User: A phenylalanine on one of the target's strands sits where a helix and a strand of my 63-residue minibinder come together. The target is a Streptomyces DNA primase/polymerase bifunctional N-terminal domain-containing protein, or possibly one domain of it.

Target sequence: MEDAVQVSGWERQLAVAYWLLSAARDRDVARREWLTHGAALLACGGIFSAVRMPGDLVRAAAQTADEAEVNGFLRRALDGGPVIHSRYADHYYVLVPGSTAWRRPPRAFPGLECLGRDCFLGVPAVDRTEPKGRAYWAVPMDSPGELCDPRLVWAVVRLAQQRHRAAEAAEPADERT

Starting binder: MKEELIKEAREIAKELKKKGKLSKKKAEKFIDLLNEYSLEEAGDSDKYPYGDFEEIDALKVER

The predicted pose of the binder on its target:
Amino acid sequence: MEDAVQVSGWERQLAVAYWLLSAARDRDVARREWLTHGAALLACGGIFSAVRMPGDLVRAAAQTADEAEVNGFLRRALDGGPVIHSRYADHYYVLVPGSTAWRRPPRAFPGLECLGRDCFLGVPAVDRTEPKGRAYWAVPMDSPGELCDPRLVWAVVRLAQQRHRAAEAAEPADERT
Amino acid sequence: MKEELIKEAREIAKELKKKGKLSKKKAEKFIDLLNEYSLEEAGDSDKYPYGDFEEIDALKVER
Repeated sequence: MEDAVQVSGWERQLAVAYWLLSAARDRDVARREWLTHGAALLACGGIFSAVRMPGDLVRAAAQTADEAEVNGFLRRALDGGPVIHSRYADHYYVLVPGSTAWRRPPRAFPGLECLGRDCFLGVPAVDRTEPKGRAYWAVPMDSPGELCDPRLVWAVVRLAQQRHRAAEAAEPADERT
Repeated sequence: MKEELIKEAREIAKELKKKGKLSKKKAEKFIDLLNEYSLEEAGDSDKYPYGDFEEIDALKVER
């Protein structure tokens, strides 16, 4: 356990917010967007990039449609790395280092991509951790700059592909083979 | 004048929803319109132009 007793959860959230604001075009505008609309548009490709995972990909990997169980799966699979759930769009955004390279999506999940340079992401206010409204943190960022390991993100994608193929094989013909 | 800003932002948002990305010029204009509208409208509502298109969670810019 790090020295968490010297830094309150509120102070850590403030530090995370400050770190995120360095991706804003205008920090004052981004703060107002957080206050008024719950999410701010932040630039990708610098301090972070984001892997867009369609909800179907994530649910296939987690083998559940229950939002709380999906979030628990993501927390474990990504070793606590931060994840945004854009609920109305049904996308999960896994925050990764800004230099993360990404290739074309697999056929099963055409919406899978990495938002880097020339992309902007609606990032919820750091205190939006409940699964309500347009967007919230499915897995909060615990410390400023803490990001997901791309290797773990790849592992989630491969797991989703495996479980998607298994489900297709069972549905059209002999299941339980 | 404000209504014109909202109408323009909605037209760009429809294009973004349909095409998945915007030209650099339109992306900059969309961001500027949202910023200007956000500064003029205070509230905890999802009804301003960006929030009105609830499926729009990200903006991709075409080179």

How do they fit together?

Reply: All structures and outcomes here are computed, and none has been checked by experiment. That phenylalanine is target Phe120, which meets binder Ile31, Leu59 and Val61. Binder Asp57, Leu59 and Val61 form backbone hydrogen bonds with target Gly122, Phe120 and Asp118, respectively, while the binder's second helix lies along target Arg25, Val29 and Arg32. Each candidate is built from and compared with the template, meaning the best design so far.

User: What does Lys60Arg do in the binder?

Reply: Computed binding goes down. Lys60, on the binder's strand, forms a salt bridge with target Glu113 and rests against Cys119. Arginine keeps the charge, yet the candidate cannot be placed reliably on the target, so its broader tip may fit less well.

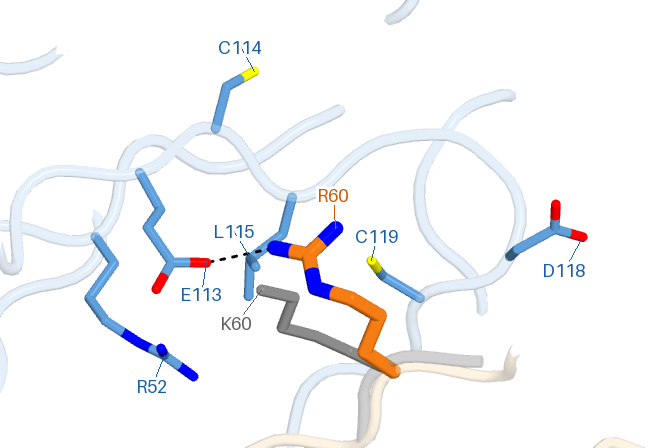
Lys60Arg near target Glu113 and Cys119, with the old side chain gray, the new one orange and target residues blue. Here and below, any dashes link polar atoms that lie close in one sampled model; only those that persist from model to model count as bonds in the text.

User: What about Ser38Gln + Asp57Asn?

Reply: This candidate scores below the template. Binder Ser38, in the second helix, grazes target Glu33, Thr36 and His37. Binder Asp57, in the loop before the strand, hydrogen-bonds to target His91 and Tyr93. Replacing its carboxylate with an amide could upset those bonds, but the new arrangement is uncertain and either swap could be responsible.

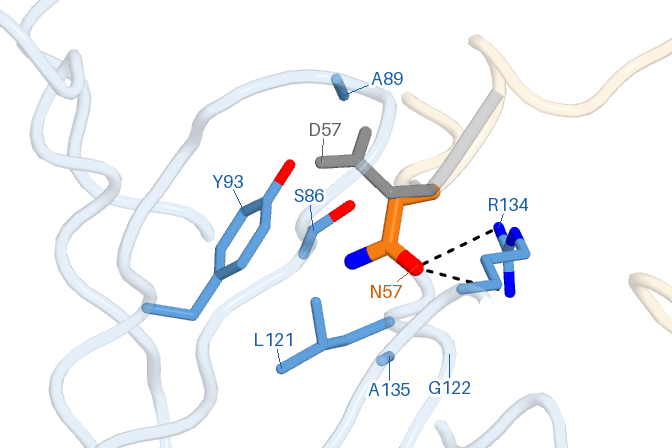
Asp57Asn with target Ser86, Tyr93 and Gly122.

User: And Tyr50Leu + Asp57Val?

Reply: The predicted effect is strongly negative. In the template, the binder's loop residue Tyr50 leans on target Arg134. The pair removes both that aromatic ring and the hydrogen-bonding side chain at 57. No dependable complex emerges, and the two losses cannot be separated.

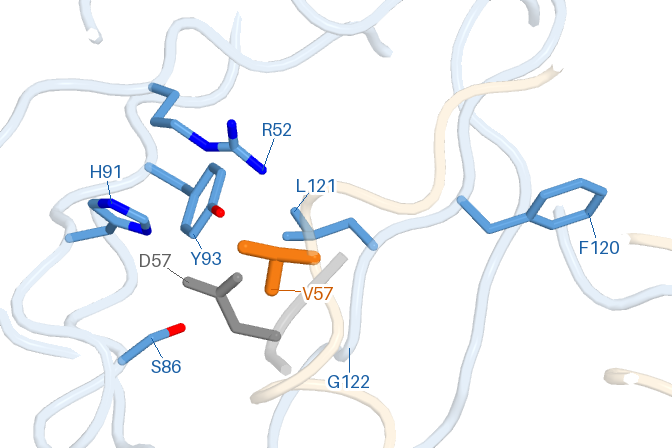
Asp57Val laid onto the template's pose, among target Arg52, His91 and Tyr93.

User: How does Asp32Gln fare?

Reply: It scores about level with the template, which stays. Asp32 on the binder's second helix makes a salt bridge with target Arg25, whereas glutamine finds no lasting partner. The bridge seems to contribute little, as is common when water competes for the charges.

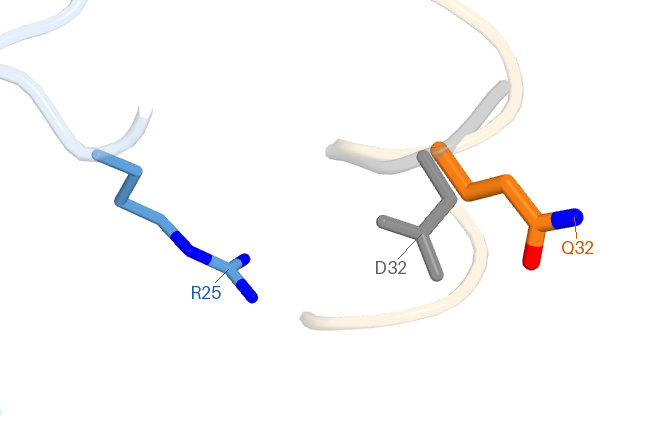
Asp32Gln beside target Arg25.

User: What happens with Ile31Val + Leu59Phe?

Reply: The modelled interface deteriorates. Binder Ile31 reaches from the helix to target Arg25 and Phe120, and Leu59 meets Phe120 from the strand. Valine might leave a gap, or phenylalanine might crowd the target's ring. The candidate's placement is too doubtful to tell.

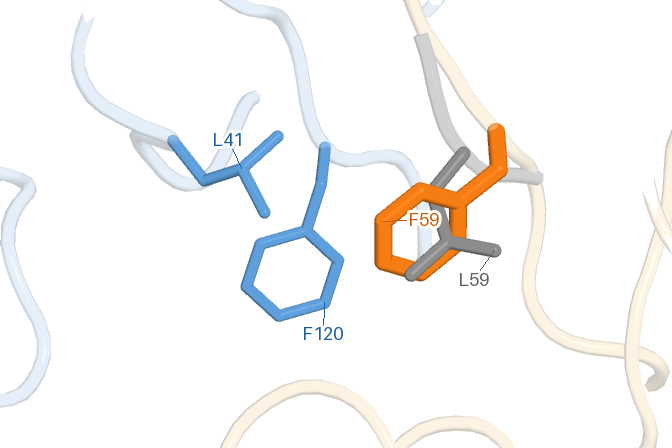
Leu59Phe beside target Leu41 and Phe120.

User: How about Glu41Asn + Asp57Asn?

Reply: It is inferior by the score. Binder Glu41, in a loop, only brushes target Thr36 in the template, and the new contacts are unclear. Both candidates containing Asp57Asn lose ground, which casts suspicion on that swap without isolating it.

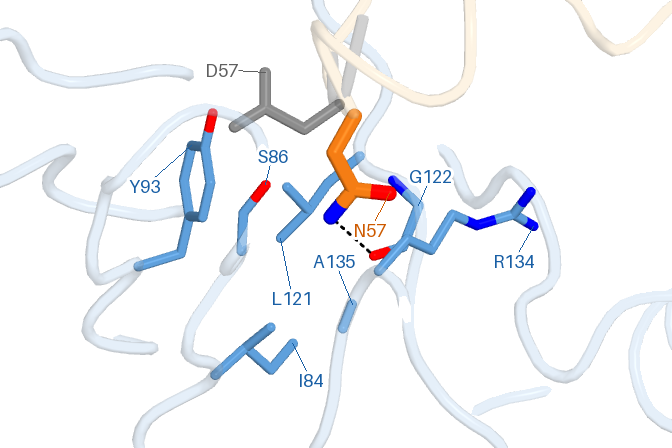
Asp57Asn near target Ile84, Ser86 and Tyr93.

User: What comes of Ala58Ile + Val61His?

Reply: Computed binding goes down sharply. Ala58 on the binder's strand lightly touches target Arg52, Tyr93, Leu115, Phe120 and Leu121, so isoleucine may lack room. Binder Val61 lies against target Asp118 and Phe120, where histidine would be bulkier and more polar. Without a trustworthy structure, either explanation remains possible.

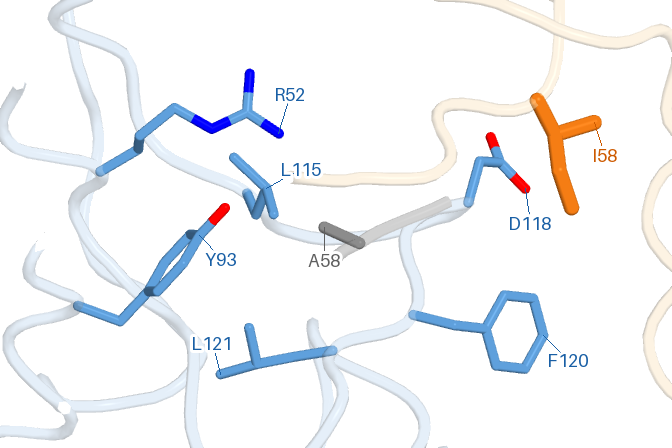
Ala58Ile laid onto the template's pose, among target Arg52, Tyr93, Leu115 and Leu121.

User: And Ser38Lys?

Reply: The predicted effect is negative. Serine sits close to target Glu33, Thr36 and His37. Lysine could in principle pair with the glutamate, but the binder finds no well-defined position, suggesting that a long side chain is awkward here.

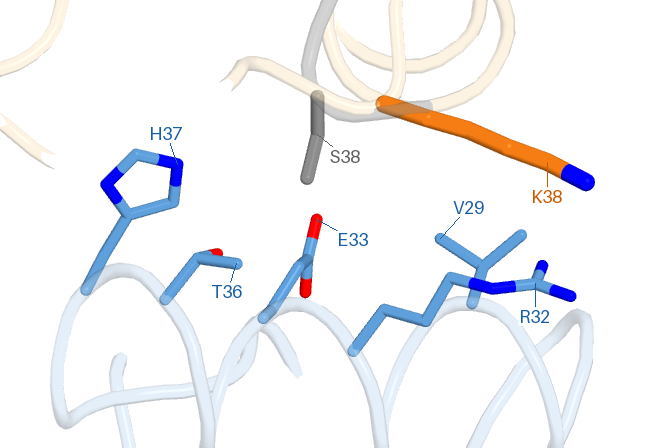
Ser38Lys laid onto the template's pose, near target Glu33, Thr36 and His37.

User: What does Ser45Pro + Asp57Leu give?

Reply: The pair scores below the template. Binder Ser45 is a loop residue with no consistent target partner, while leucine at 57 cannot make aspartate's hydrogen bonds to target His91 and Tyr93. That loss is a plausible cause, though the swaps come together and the resulting geometry is unreliable.

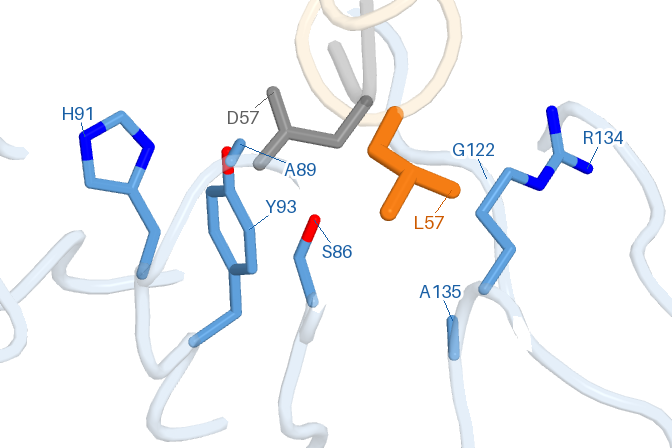
Asp57Leu among target Ser86, Ala89, His91 and Tyr93.

User: And Asp57Leu alone?

Reply: Computed binding goes down, so this swap is enough to do harm. Leucine branches much as aspartate does, but offers target His91 and Tyr93 only hydrocarbon, and the complex is again poorly defined. The site appears to need polar chemistry as well as shape.

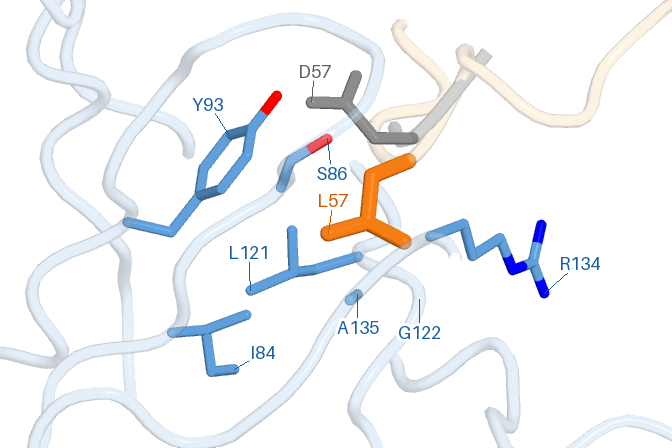
Asp57Leu with target Ile84, Ser86 and Tyr93.

User: What is the effect of Asp32Asn?

Reply: Computed binding is essentially unchanged, and the template is kept. Like glutamine, asparagine gives up the salt bridge to target Arg25 and gains no stable contact. Both amides suggest that this charge is dispensable.

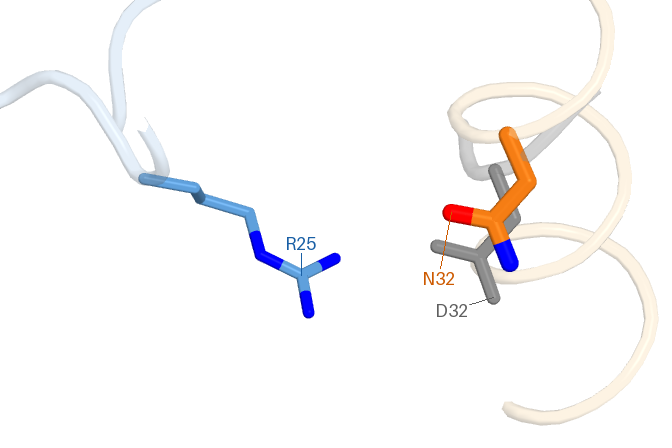
Asp32Asn beside target Arg25.

User: How does Asp57Phe compare?

Reply: It is far inferior by the score. Aspartate nestles among target Ser86, Ala89, His91 and Tyr93. Phenylalanine removes the side-chain hydrogen bonds and adds a large ring. No credible arrangement is predicted, but crowding could explain why it costs more than leucine.

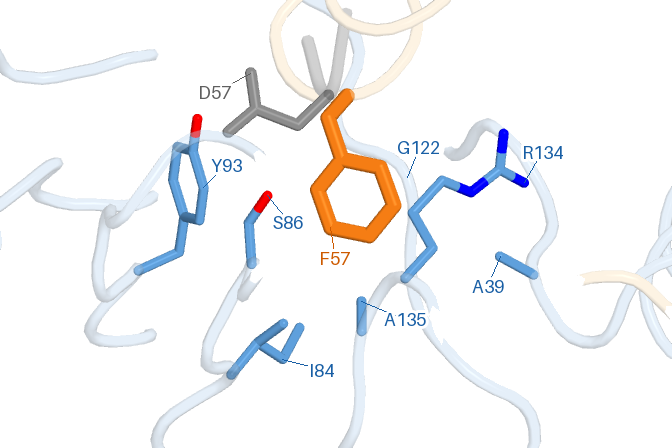
Asp57Phe near target Ser86, Tyr93 and Gly122.

User: What about Ser45Pro alone?

Reply: The modelled interface improves, and this candidate becomes the template. Where serine had no regular contact, proline rests against target His37. Its binder neighbour Asp46 also gains salt bridges to target Arg128 and Lys132. Proline restricts the backbone and may hold the loop in a shape that presents Asp46 to those positive charges. The earlier loss with Ser45Pro + Asp57Leu therefore points to the leucine.

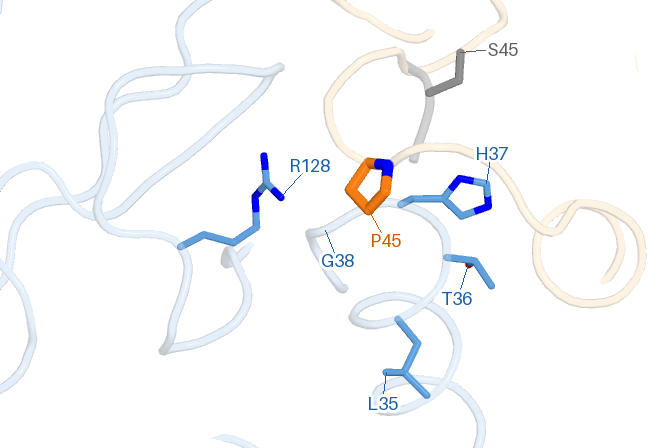
Ser45Pro near target His37 and Arg128, with the old binder laid onto the new pose.

User: What happens with Asn35Ala + Ser38Ala?

Reply: Computed binding goes up, and both swaps join Pro45 in the template. Binder Asn35 lay against target Val29, while Ala35 skims Val29 and Glu33. Ala38 keeps serine's light contacts with target Glu33, Thr36 and His37. These contacts do not explain the gain. Alanine favors helices and takes little room, which would fit the poorer results with longer residues at 38, but neither swap can be credited alone.

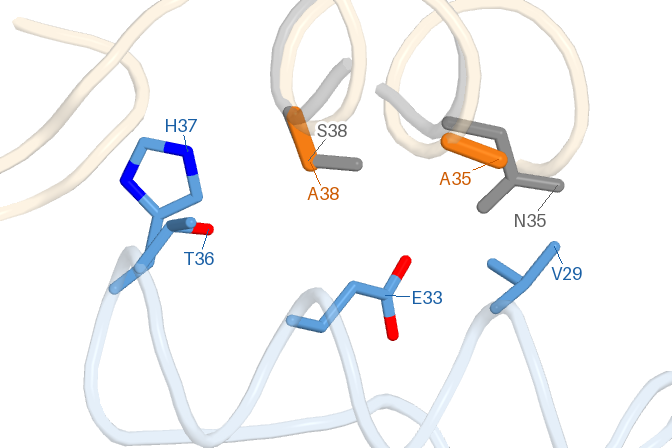
Asn35Ala + Ser38Ala with target Val29, Glu33, Thr36 and His37.

User: And Lys60Asn?

Reply: It scores below the template, so lysine stays. Here Lys60 touches target Glu113, Leu115 and Cys119. Asparagine keeps Cys119, loses Leu115 and trades the Glu113 salt bridge for a hydrogen bond. A salt bridge between binder Asp57 and target Arg52 also disappears. Together with the arginine result, this suggests that lysine's charge and slender shape both matter.

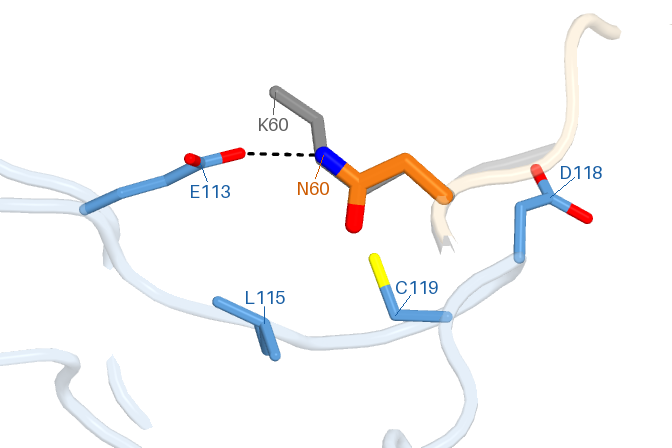
Lys60Asn beside target Glu113, Leu115 and Cys119.

User: What does Pro49Ile + Ala58Glu do?

Reply: The modelled interface deteriorates badly. Binder Pro49 makes only glancing contact with target Arg134, though it may shape its loop. Glutamate at 58 brings bulk and charge into largely hydrophobic surroundings, despite nearby target Arg52. The new contacts cannot be trusted. Both candidates that enlarge Ala58 fall far behind, hinting at tight space, although each carries a second swap.

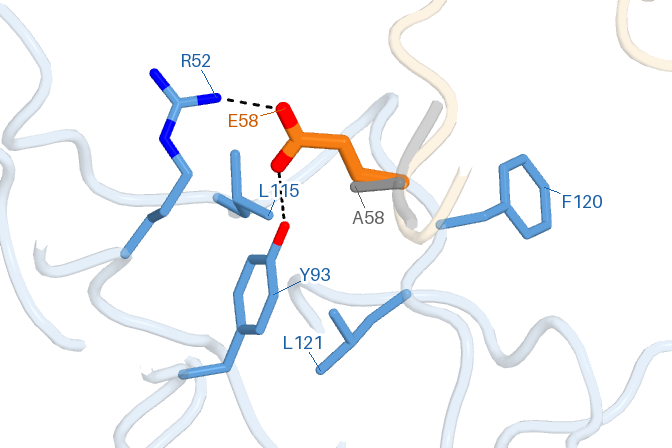
Ala58Glu among target Arg52, Tyr93, Leu115 and Leu121.

User: How about Tyr37Leu + Leu59Ile?

Reply: The predicted effect is strongly positive, and both swaps enter the template. In the binder's second helix, Tyr37 had no persistent contact, while Leu37 just reaches target His37. Ile59 keeps the backbone hydrogen bond to target Phe120, but its side chain now settles against Leu41 instead of Phe120. Binder Ala38 and Glu41 gain backbone hydrogen bonds to target Arg32, with Ala38 also pressing against it. Isoleucine's branching suits strands, and leucine may let the helix seat differently, but their shares are unknown.

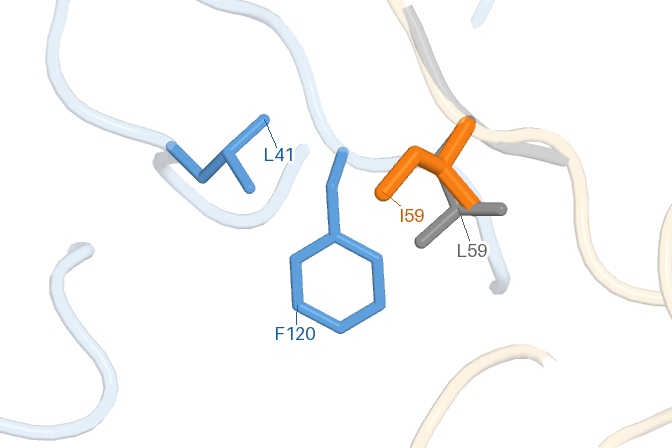
Leu59Ile beside target Leu41 and Phe120.

User: Which design is best overall?

Reply: The one carrying Asn35Ala + Tyr37Leu + Ser38Ala + Ser45Pro + Leu59Ile. It scores far above the start, and its interface is predicted with confidence.

Its sequence: MKEELIKEAREIAKELKKKGKLSKKKAEKFIDLLAELALEEAGDPDKYPYGDFEEIDAIKVER

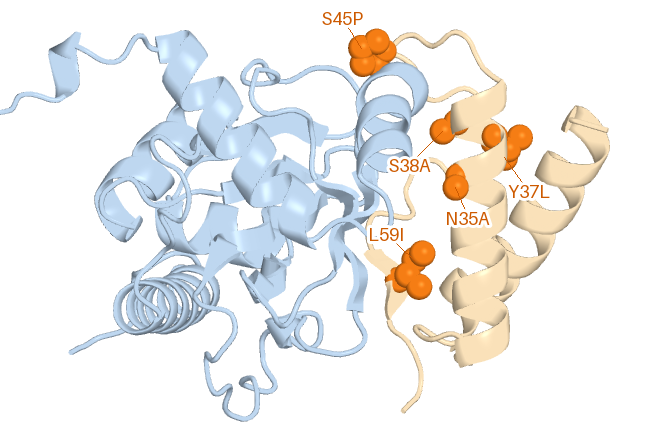
The whole final complex, with the target pale blue, the binder pale orange and side chains that differ from the start as orange spheres.

User: What does this target want from a binder?

Reply: The predictions favor a short strand that pairs with the backbone of target Asp118, Phe120 and Gly122. Aspartate at binder position 57 is the best-supported side-chain preference, engaging target Arg52, His91 and Tyr93. Lysine at 60 is preferred opposite target Glu113. Paired swaps more tentatively support a small residue at 58, isoleucine at 59 against target Leu41, and binder Ile31 and Val61 around target Phe120.

Along the binder's helix, the favored combination is alanine at 35 and 38, near target Val29 and Arg32, with leucine at 37, again on evidence from pairs. Position 32 tolerates a neutral amide. In the following loop, proline at 45 is favored; in the final model it meets target Leu35 and Arg128, while binder Asp46 pairs with target Arg128 and Lys132.

The predictions argue against hydrophobic residues at 57, arginine or asparagine at 60, and lysine at 38. Less certainly, they also disfavor asparagine at 57, larger side chains at 58 and an aromatic ring at 59.